The starting design is a nanobody modelled against a bacterial DNA methyltransferase, possibly a single domain of it. All structures and outcomes here come from structure prediction, not from experiment.

Target: MDQEKTIGFSELVRSAVKRIPRGRVATYGQIAKLAGNPRAARGVVWILHSSSGKHGLPWHRVINSRGVIALKPGTGLEEQVMRLVDEGVRVEPGGRVDLKKYQWAD

Starting binder: DVQLQESGGGLVQAGGSLRLSCAASGSISSFLMVGWWRQAPGKEREFVARILNGKDIKLADSVKGRFTISIDSAENTLALQMNRLKPEDTAVYYCFALRGGVYWGQGTQVTVSS

Predicted structure:
């Protein structure tokens, strides 16, 4: 992994995530594309897991390409659902969010 | 699995009041979140109110000052007291809960006539 790309990529990911409007969601791939590396969705997952608390990121607004909250019970699923619900995002059983309705039009 | 059942809906004139109840399988005071959403005909389901950790209340701006959400521990129900009802409050009202997963009730109809 190129260290220079990783440093620049991380900052671009955090910047893109901060731009997701309240009440909207983005996919990990969508964020990776905005950050200049559309193939790096797993990198976005890692950056959000490792740095969201430190930077106060709205990490809860990022979900997978199937419209599903990828976290498991007891690992952050409940907090993500809680935050999305408080923003008026409807969450269905299984942690599903309707991307047609809620995906950010970046 | 959590099962939720709403009751208390009906027809009421504008300015009137209704009280909705939601019965749950399991101790409702122990749920991370419980609340109410509503869906008017032809519209998307929208947030109304919720209680977080049995004590932290949030209400949608459109219902603040008119609706009150509470837990009745003796009856093990979630309640929504709706006062000064408007025709715009006409909707199916759904109970929801968060406890290890997301659960929805079947809905109860509230109709407010002008």
């Amino acid at each position: 992994m190129d260290q220079e790309k990783t440093i620049g990529f991380s900052e671009l990911v955090r910047s893109a995530v901060k731009r997701i409007p309240r009440g909207r969601v983005a996919t990990y791939g969508q964020i990776a594309k905005l950050a200049g590396n559309p193939r790096a969705a797993r990198g976005v997952v890692w950056i959000l897991h490792s740095s969201s608390g430190k930077h106060g990121l709205p990490w809860h607004r990022v979900i997978n390409s199937r419209g599903v909250i990828a976290l498991k019970p007891g690992t952050g699923l409940e907090e993500q659902v809680m935050r999305l619900v408080d923003e008026g995002v409807r969450v269905e059983p299984g942690g599903r969010v309707d991307l047609k309705k809620y995906q950010w039009a970046d | 699995d959590v099962q939720l059942q709403e009751s208390g809906g009906g027809l009421v004139q504008a300015g009137g009041s209704l009280r909705l109840s939601c019965a749950a399988s399991g101790s409702i005071s122990s749920f991370l979140m419980v609340g109410w959403w509503r869906q008017a005909p032809g519209k998307e389901r929208e947030f109304v109110a919720r209680i977080l950790n049995g004590k932290d209340i949030k209400l949608a701006d459109s219902v603040k000052g008119r609706f009150t959400i509470s837990i009745d521990s003796a009856e093990n129900t979630l309640a929504l007291q709706m006062n000064r009802l408007k025709p715009e409050d006409t909707a199916v009202y759904y109970c929801f809960a968060l406890r290890g997963g997301v659960y929805w009730g079947q809905g109860t109809q509230v109709t407010v006539s002008s």

Residues are numbered sequentially along each chain, without an antibody numbering scheme.

The binder covers a target helix and the loop after it. On the helix, binder residues Leu32, Met33, Leu52, Phe96 and Leu98 lie against the target's Glu78, Val81, Met82 and Val85. The binder's Arg50 forms a salt bridge with target Asp86, and its Lys58 hydrogen-bonds to that residue's backbone.

Framework residues Trp37, Arg45 and Trp104 cover the target loop from Gly88 to Pro93, with Trp104 hydrogen-bonding to the Val91 backbone. Val102, in CDR3, touches both helix and loop. This design is the first baseline, the best so far against which a variant is compared.

## Variant 1: S29D and L32F

This CDR1 pair is a predicted loss for binding. Position 29 has no steady target contact before or after. Phe32 keeps the leucine's contact with target Glu78 and reaches Met82, while binder Leu98 loses Met82. The ring may displace a useful neighbour, but the two substitutions are not separated.

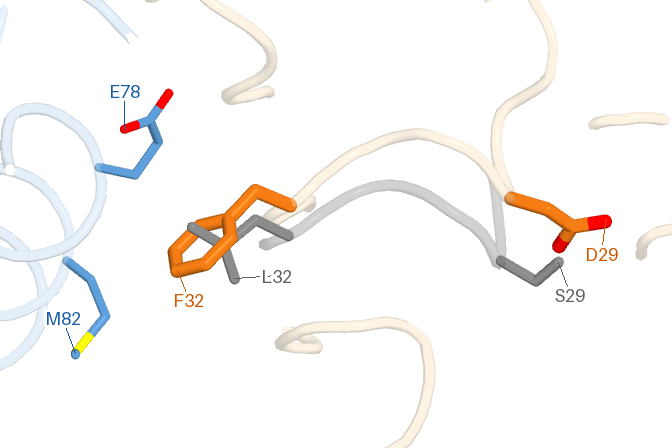
L32F and S29D near target Glu78 and Met82, with old side chains gray, new ones orange and target residues blue. These views use one predicted model apiece and draw its polar contacts as dashes; the text follows the consensus of the predictions, so the two can differ.

## Variant 2: L98V and V102M

The modelled complex binds far less tightly than the baseline, and has no reliable pose. Both CDR3 residues originally touch target Val81, with Leu98 extending along the helix and Val102 toward the loop. Shortening one and lengthening the other may spoil a close hydrophobic fit.

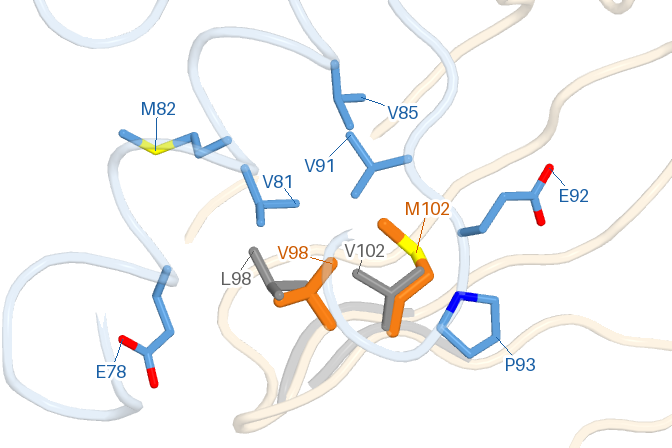
V102M and L98V laid onto the earlier pose, with target Val81, Met82, Val91 and Pro93.

## Variant 3: K55R and D56S

In the model, this variant is seemingly no different as a binder. Neither CDR2 position holds a steady target contact before or after, which probably explains why removing a negative charge here matters little. The baseline stays.

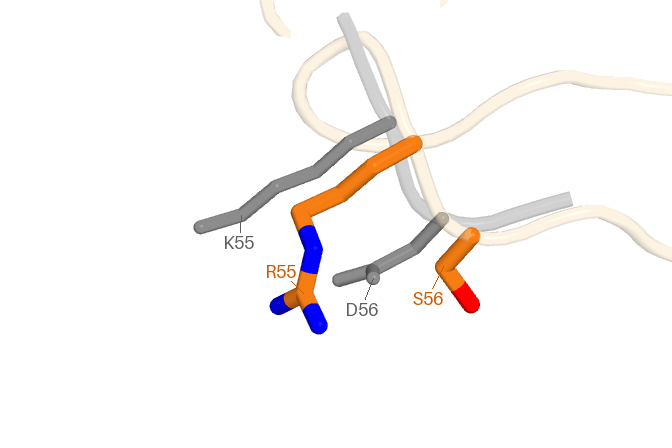
K55R and D56S, with no target residue close enough to draw.

## Variant 4: N53K and G101N

The predicted effect on binding is positive. Asn101 in CDR3 hydrogen-bonds to the backbone of target Gly94, where glycine made no steady contact. Position 53 in CDR2 stays off the target, but gains a positive charge. This variant alone cannot say which substitution matters, and both enter the baseline.

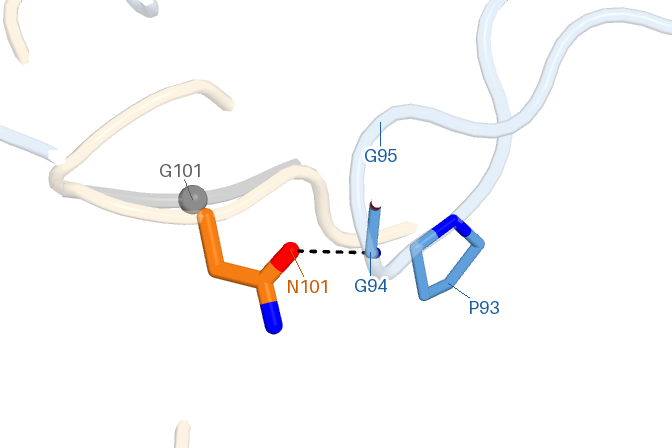
G101N beside target Pro93, Gly94 and Gly95.

## Variant 5: R50Y

The R50Y variant is expected to bind much worse. The model can no longer place the binder with confidence. Tyrosine lacks the charge that pairs Arg50 in CDR2 with target Asp86, and because it is the only substitution, the result suggests that this salt bridge anchors the complex.

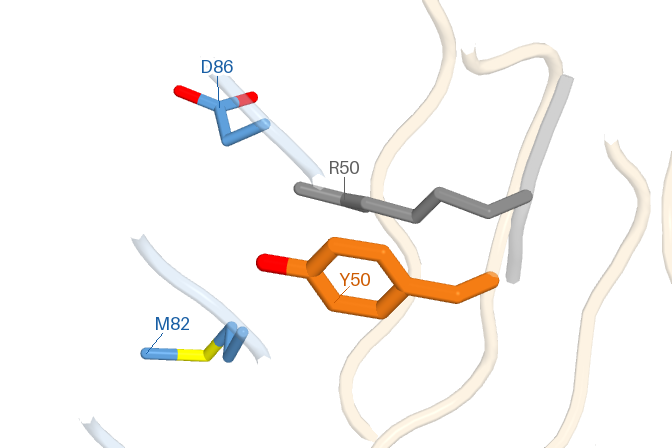
R50Y with target Met82 and Asp86.

## Variant 6: L98F and V102P

This pair shows a large loss in computed affinity, leaving the docking uncertain. The baseline's Leu98 and Val102 meet over target Val81. Phenylalanine adds bulk there, while proline restricts the backbone and removes an amide hydrogen. Either could distort how CDR3 sits.

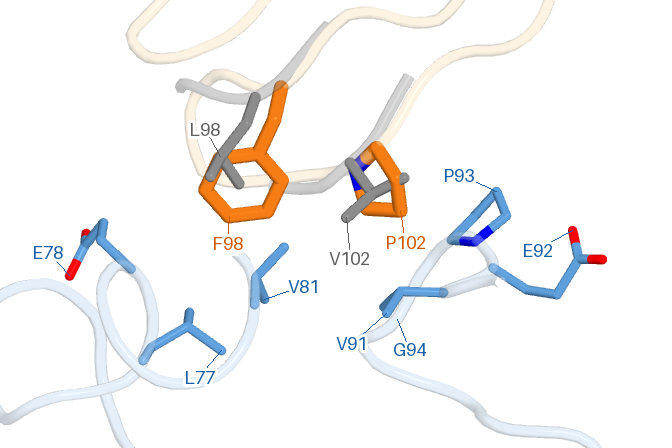
V102P and L98F with target Glu78, Val81, Val91 and Glu92.

## Variant 7: G100H and V102I

Together these are a large predicted loss for binding. Gly100 only grazes the target, whereas His100 rests on target Pro73 and hydrogen-bonds to Glu78. Ile102 keeps the valine's partners. Elsewhere, binder Phe47 loses target Val85 and binder Leu98 loses Glu78, so the added bulk may shift the binder at a cost the new bond does not repay.

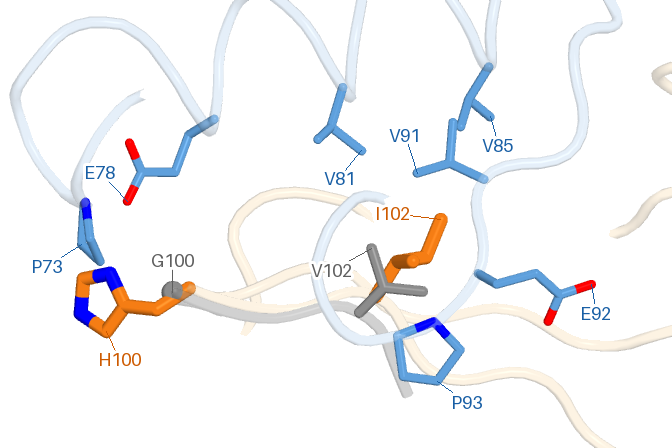
V102I and G100H with target Pro73, Glu78, Val81 and Val91.

## Variant 8: F96D

The modelled complex binds about as tightly as the baseline. Phe96 in CDR3 touches target Val85, while Asp96 makes no steady contact. Binder Lys58 also trades its backbone hydrogen bond for a simple contact with target Asp86. The ring appears dispensable in this case, but F96D is not carried forward.

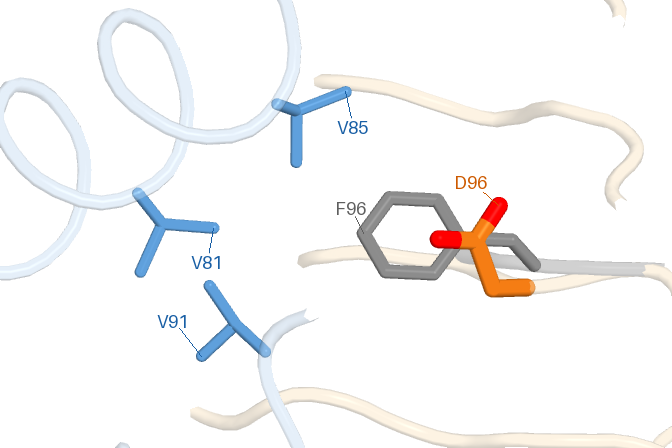
F96D with target Val81, Val85 and Val91.

## Variant 9: G100W and N101Y

As modelled, this variant is a much weaker binder, without a dependable pose. Two large aromatics replace a glycine that skims target Pro73, Leu77 and Glu78 and the asparagine that bonds to Gly94. Crowding or a changed CDR3 shape is plausible.

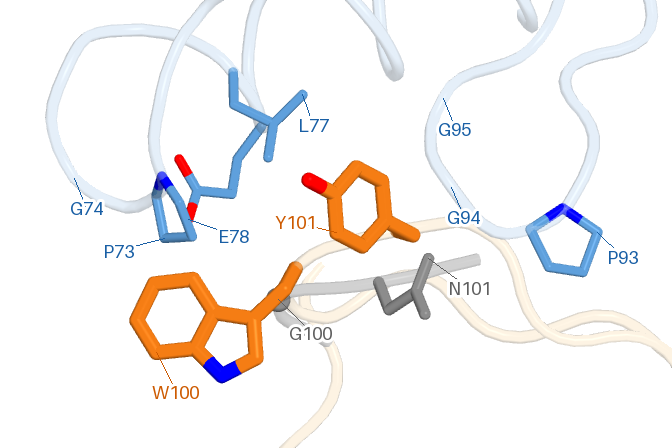
G100W and N101Y with target Pro73, Leu77, Glu78 and Gly94.

## Variant 10: F96V

The computed effect on binding is strongly negative, and the binder's placement becomes unclear. Losing the ring's contact with target Val85 cannot be the whole reason, since Asp96 loses it too and is tolerated. Valine branches next to the backbone and might disturb the base of CDR3, but the contacts do not explain the difference.

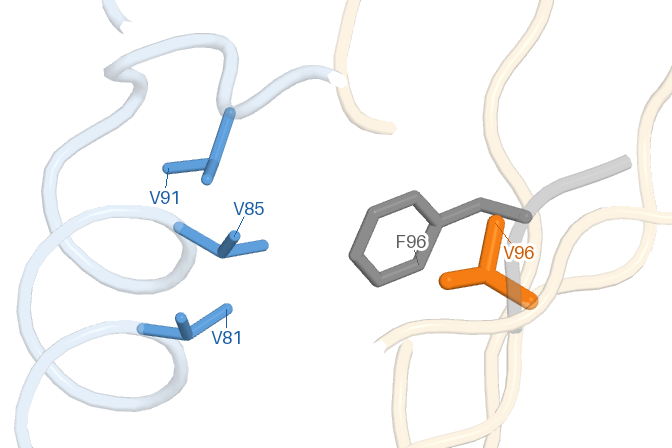
F96V with target Val81, Val85 and Val91.

## Variant 11: M33I and V102S

This variant is predicted to bind far worse, and no trustworthy pose emerges. Met33 in CDR1 lies against target Met82 and Val85, which the shorter, branched isoleucine may fit poorly. Serine puts a small polar group where Val102 meets target Val81 and Val91. Either could weaken the hydrophobic centre.

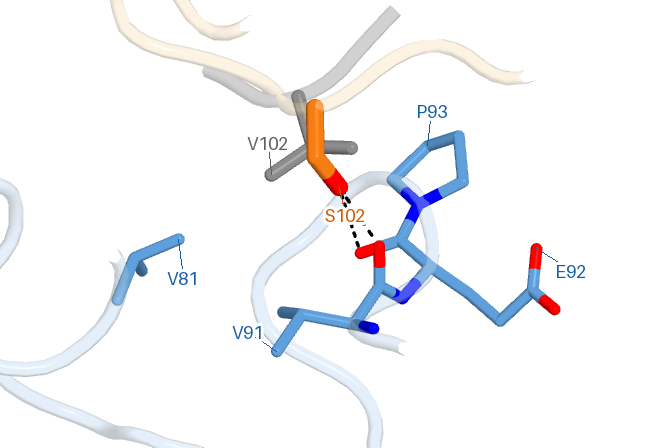
V102S with target Val81, Val91, Glu92 and Pro93.

## Variant 12: D56S and N101G

This pair gives essentially no change in predicted affinity. Position 56 remains off the target, and restoring Gly101 removes the hydrogen bond to target Gly94. Since D56S also appeared in a neutral pair, that bond seems to contribute little. The gain in variant 4 may owe more to Lys53, although no contact explains it. The baseline keeps Asp56 and Asn101.

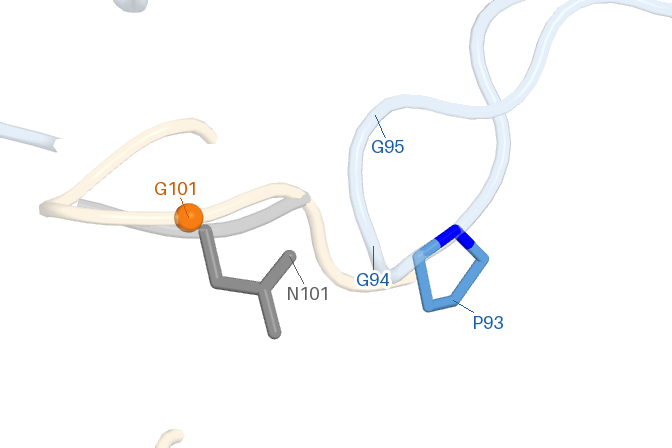
N101G beside target Pro93, Gly94 and Gly95.

## Variant 13: R50N and L52M

These CDR2 substitutions are a large predicted loss for binding, with no convincing docked arrangement. Asparagine is neutral and too short to reproduce the arginine's salt bridge to target Asp86. That is the likelier cause given R50Y, though replacing Leu52 beside target Met82 may contribute.

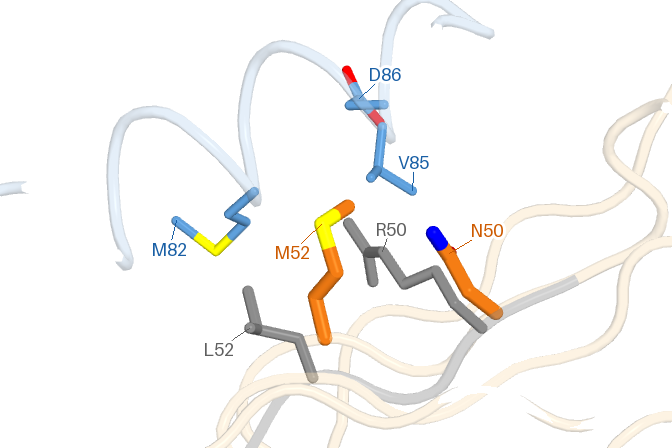
L52M and R50N with target Met82, Val85 and Asp86.

## Variant 14: L32F and R50Y

The computed complex binds far less tightly than the baseline, and its geometry is unreliable. R50Y alone already has this effect, presumably by giving up target Asp86. Phenylalanine in place of Leu32, next to target Glu78, provides no rescue, and its own effect is hidden.

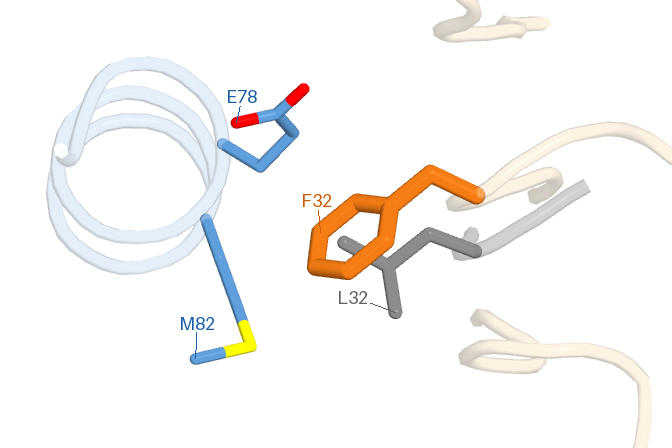
L32F with target Glu78 and Met82.

## Variant 15: L52N

The modelled L52N variant is seemingly a stronger binder. Asparagine keeps the leucine's contact with target Met82, so this CDR2 position need not be hydrophobic. Binder Lys58 still touches target Asp86 but loses the backbone hydrogen bond. F96D produces that same shift without a gain, so it is an unlikely explanation. A polar side chain may simply suit this edge of the hydrophobic patch. Asn52 joins the baseline.

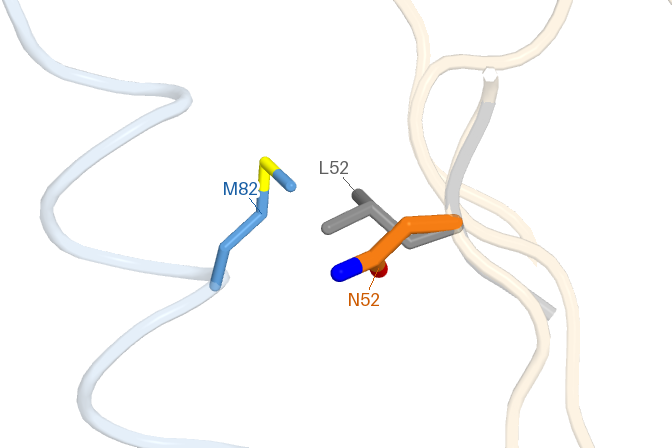
L52N beside target Met82.

## Variant 16: L32Y and G100P

The predicted effect on binding is negative. Tyr32 retains the contact with target Glu78, and Pro100 meets Pro73 and Glu78 more fully than glycine does. However, binder Asn101 loses its bond to Gly94, and Val102 exchanges target Val81 for Pro93. Proline may pull CDR3 away from the helix, though the tyrosine could share responsibility.

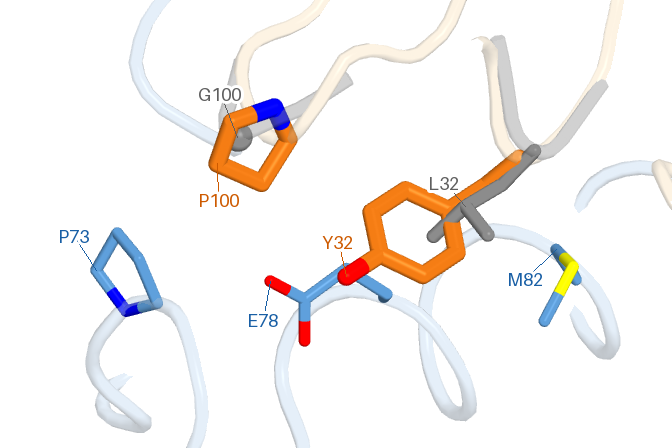
G100P and L32Y with target Pro73, Glu78 and Met82.

## Variant 17: N52L and K58R

This variant is expected to bind worse. Leu52 still touches target Met82, while Arg58 loses the lysine's contact with Asp86 and remains near the like-charged target Arg22. Undoing the favourable L52N could account for the decline by itself, so the cost of arginine is uncertain.

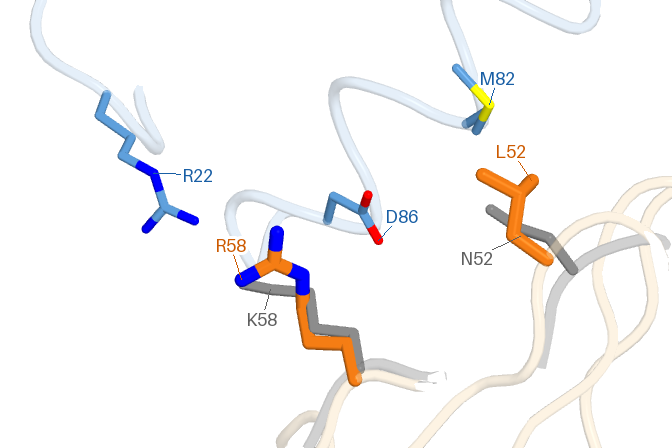
K58R and N52L with target Arg22, Met82 and Asp86.

## Variant 18: R50I and V102A

Computed affinity falls sharply, and the model finds no credible pose. Isoleucine cannot form a salt bridge with target Asp86, and alanine offers less surface than valine to target Val81, Val91 and Glu92. Two apparent anchors change at once, so their costs cannot be separated.

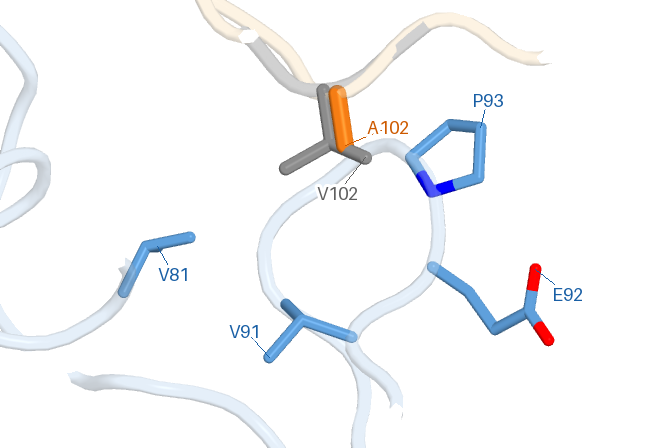
V102A laid onto the earlier pose, with target Val81, Val91, Glu92 and Pro93.

## Variant 19: G100H

G100H is predicted to be binding-neutral, and the baseline keeps glycine. Like glycine, histidine only brushes target Pro73, Leu77 and Glu78, without the hydrogen bond seen in variant 7. Its tolerance here points to V102I, or the combination, as the source of that earlier loss, although the baseline has since gained Asn52.

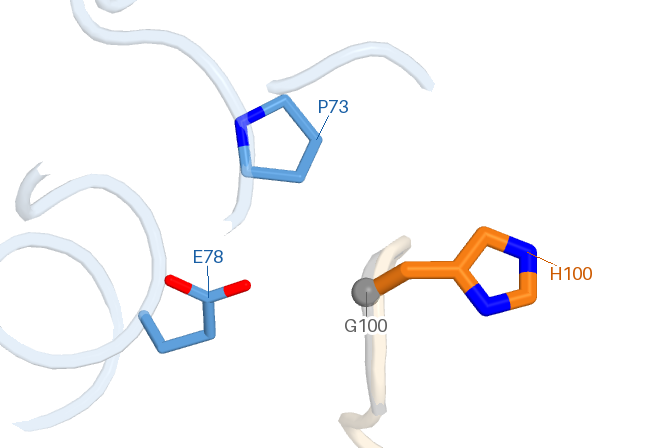
G100H with target Pro73 and Glu78.

## The resulting design

The best design is variant 15, which carries L52N, N53K and G101N. It is predicted to bind far better than the start, with a confidently modelled interface.

Final binder: DVQLQESGGGLVQAGGSLRLSCAASGSISSFLMVGWWRQAPGKEREFVARINKGKDIKLADSVKGRFTISIDSAENTLALQMNRLKPEDTAVYYCFALRGNVYWGQGTQVTVSS

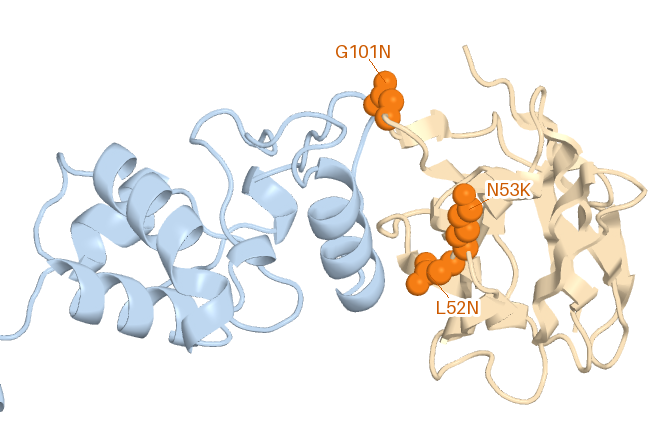
The final complex, with the target pale blue, the binder pale orange and side chains that differ from the start as orange spheres.

## What the target wants

The predictions favor a long, positive side chain facing target Asp86. Every variant that replaces the binder's Arg50 fares far worse, including one with no other change.

They also favor closely fitted aliphatic side chains over the target's Val81, Met82, Val85 and Val91, supplied by binder Met33, Leu98 and Val102. Every variant altering these suffers a large predicted loss, even with isoleucine at 102, though each carries two substitutions. The binder's Trp37 and Trp104 cover the target loop in both the starting and final designs, but are never varied.

At the margins, the predictions favor polar Asn52 over leucine beside target Met82, and the pairing of Lys53 with Asn101, whose hydrogen bond appears optional. Binder positions 55 and 56 accept the changes tried, and position 100 accepts histidine alone.

Valine at binder position 96 is best avoided, even though aspartate is tolerated. Aromatics at 32, proline at 100 and paired aromatics at 100 and 101 appear only in variants with predicted losses. Extra contacts are a poor guide here, especially when they come with the loss of existing ones along the target helix.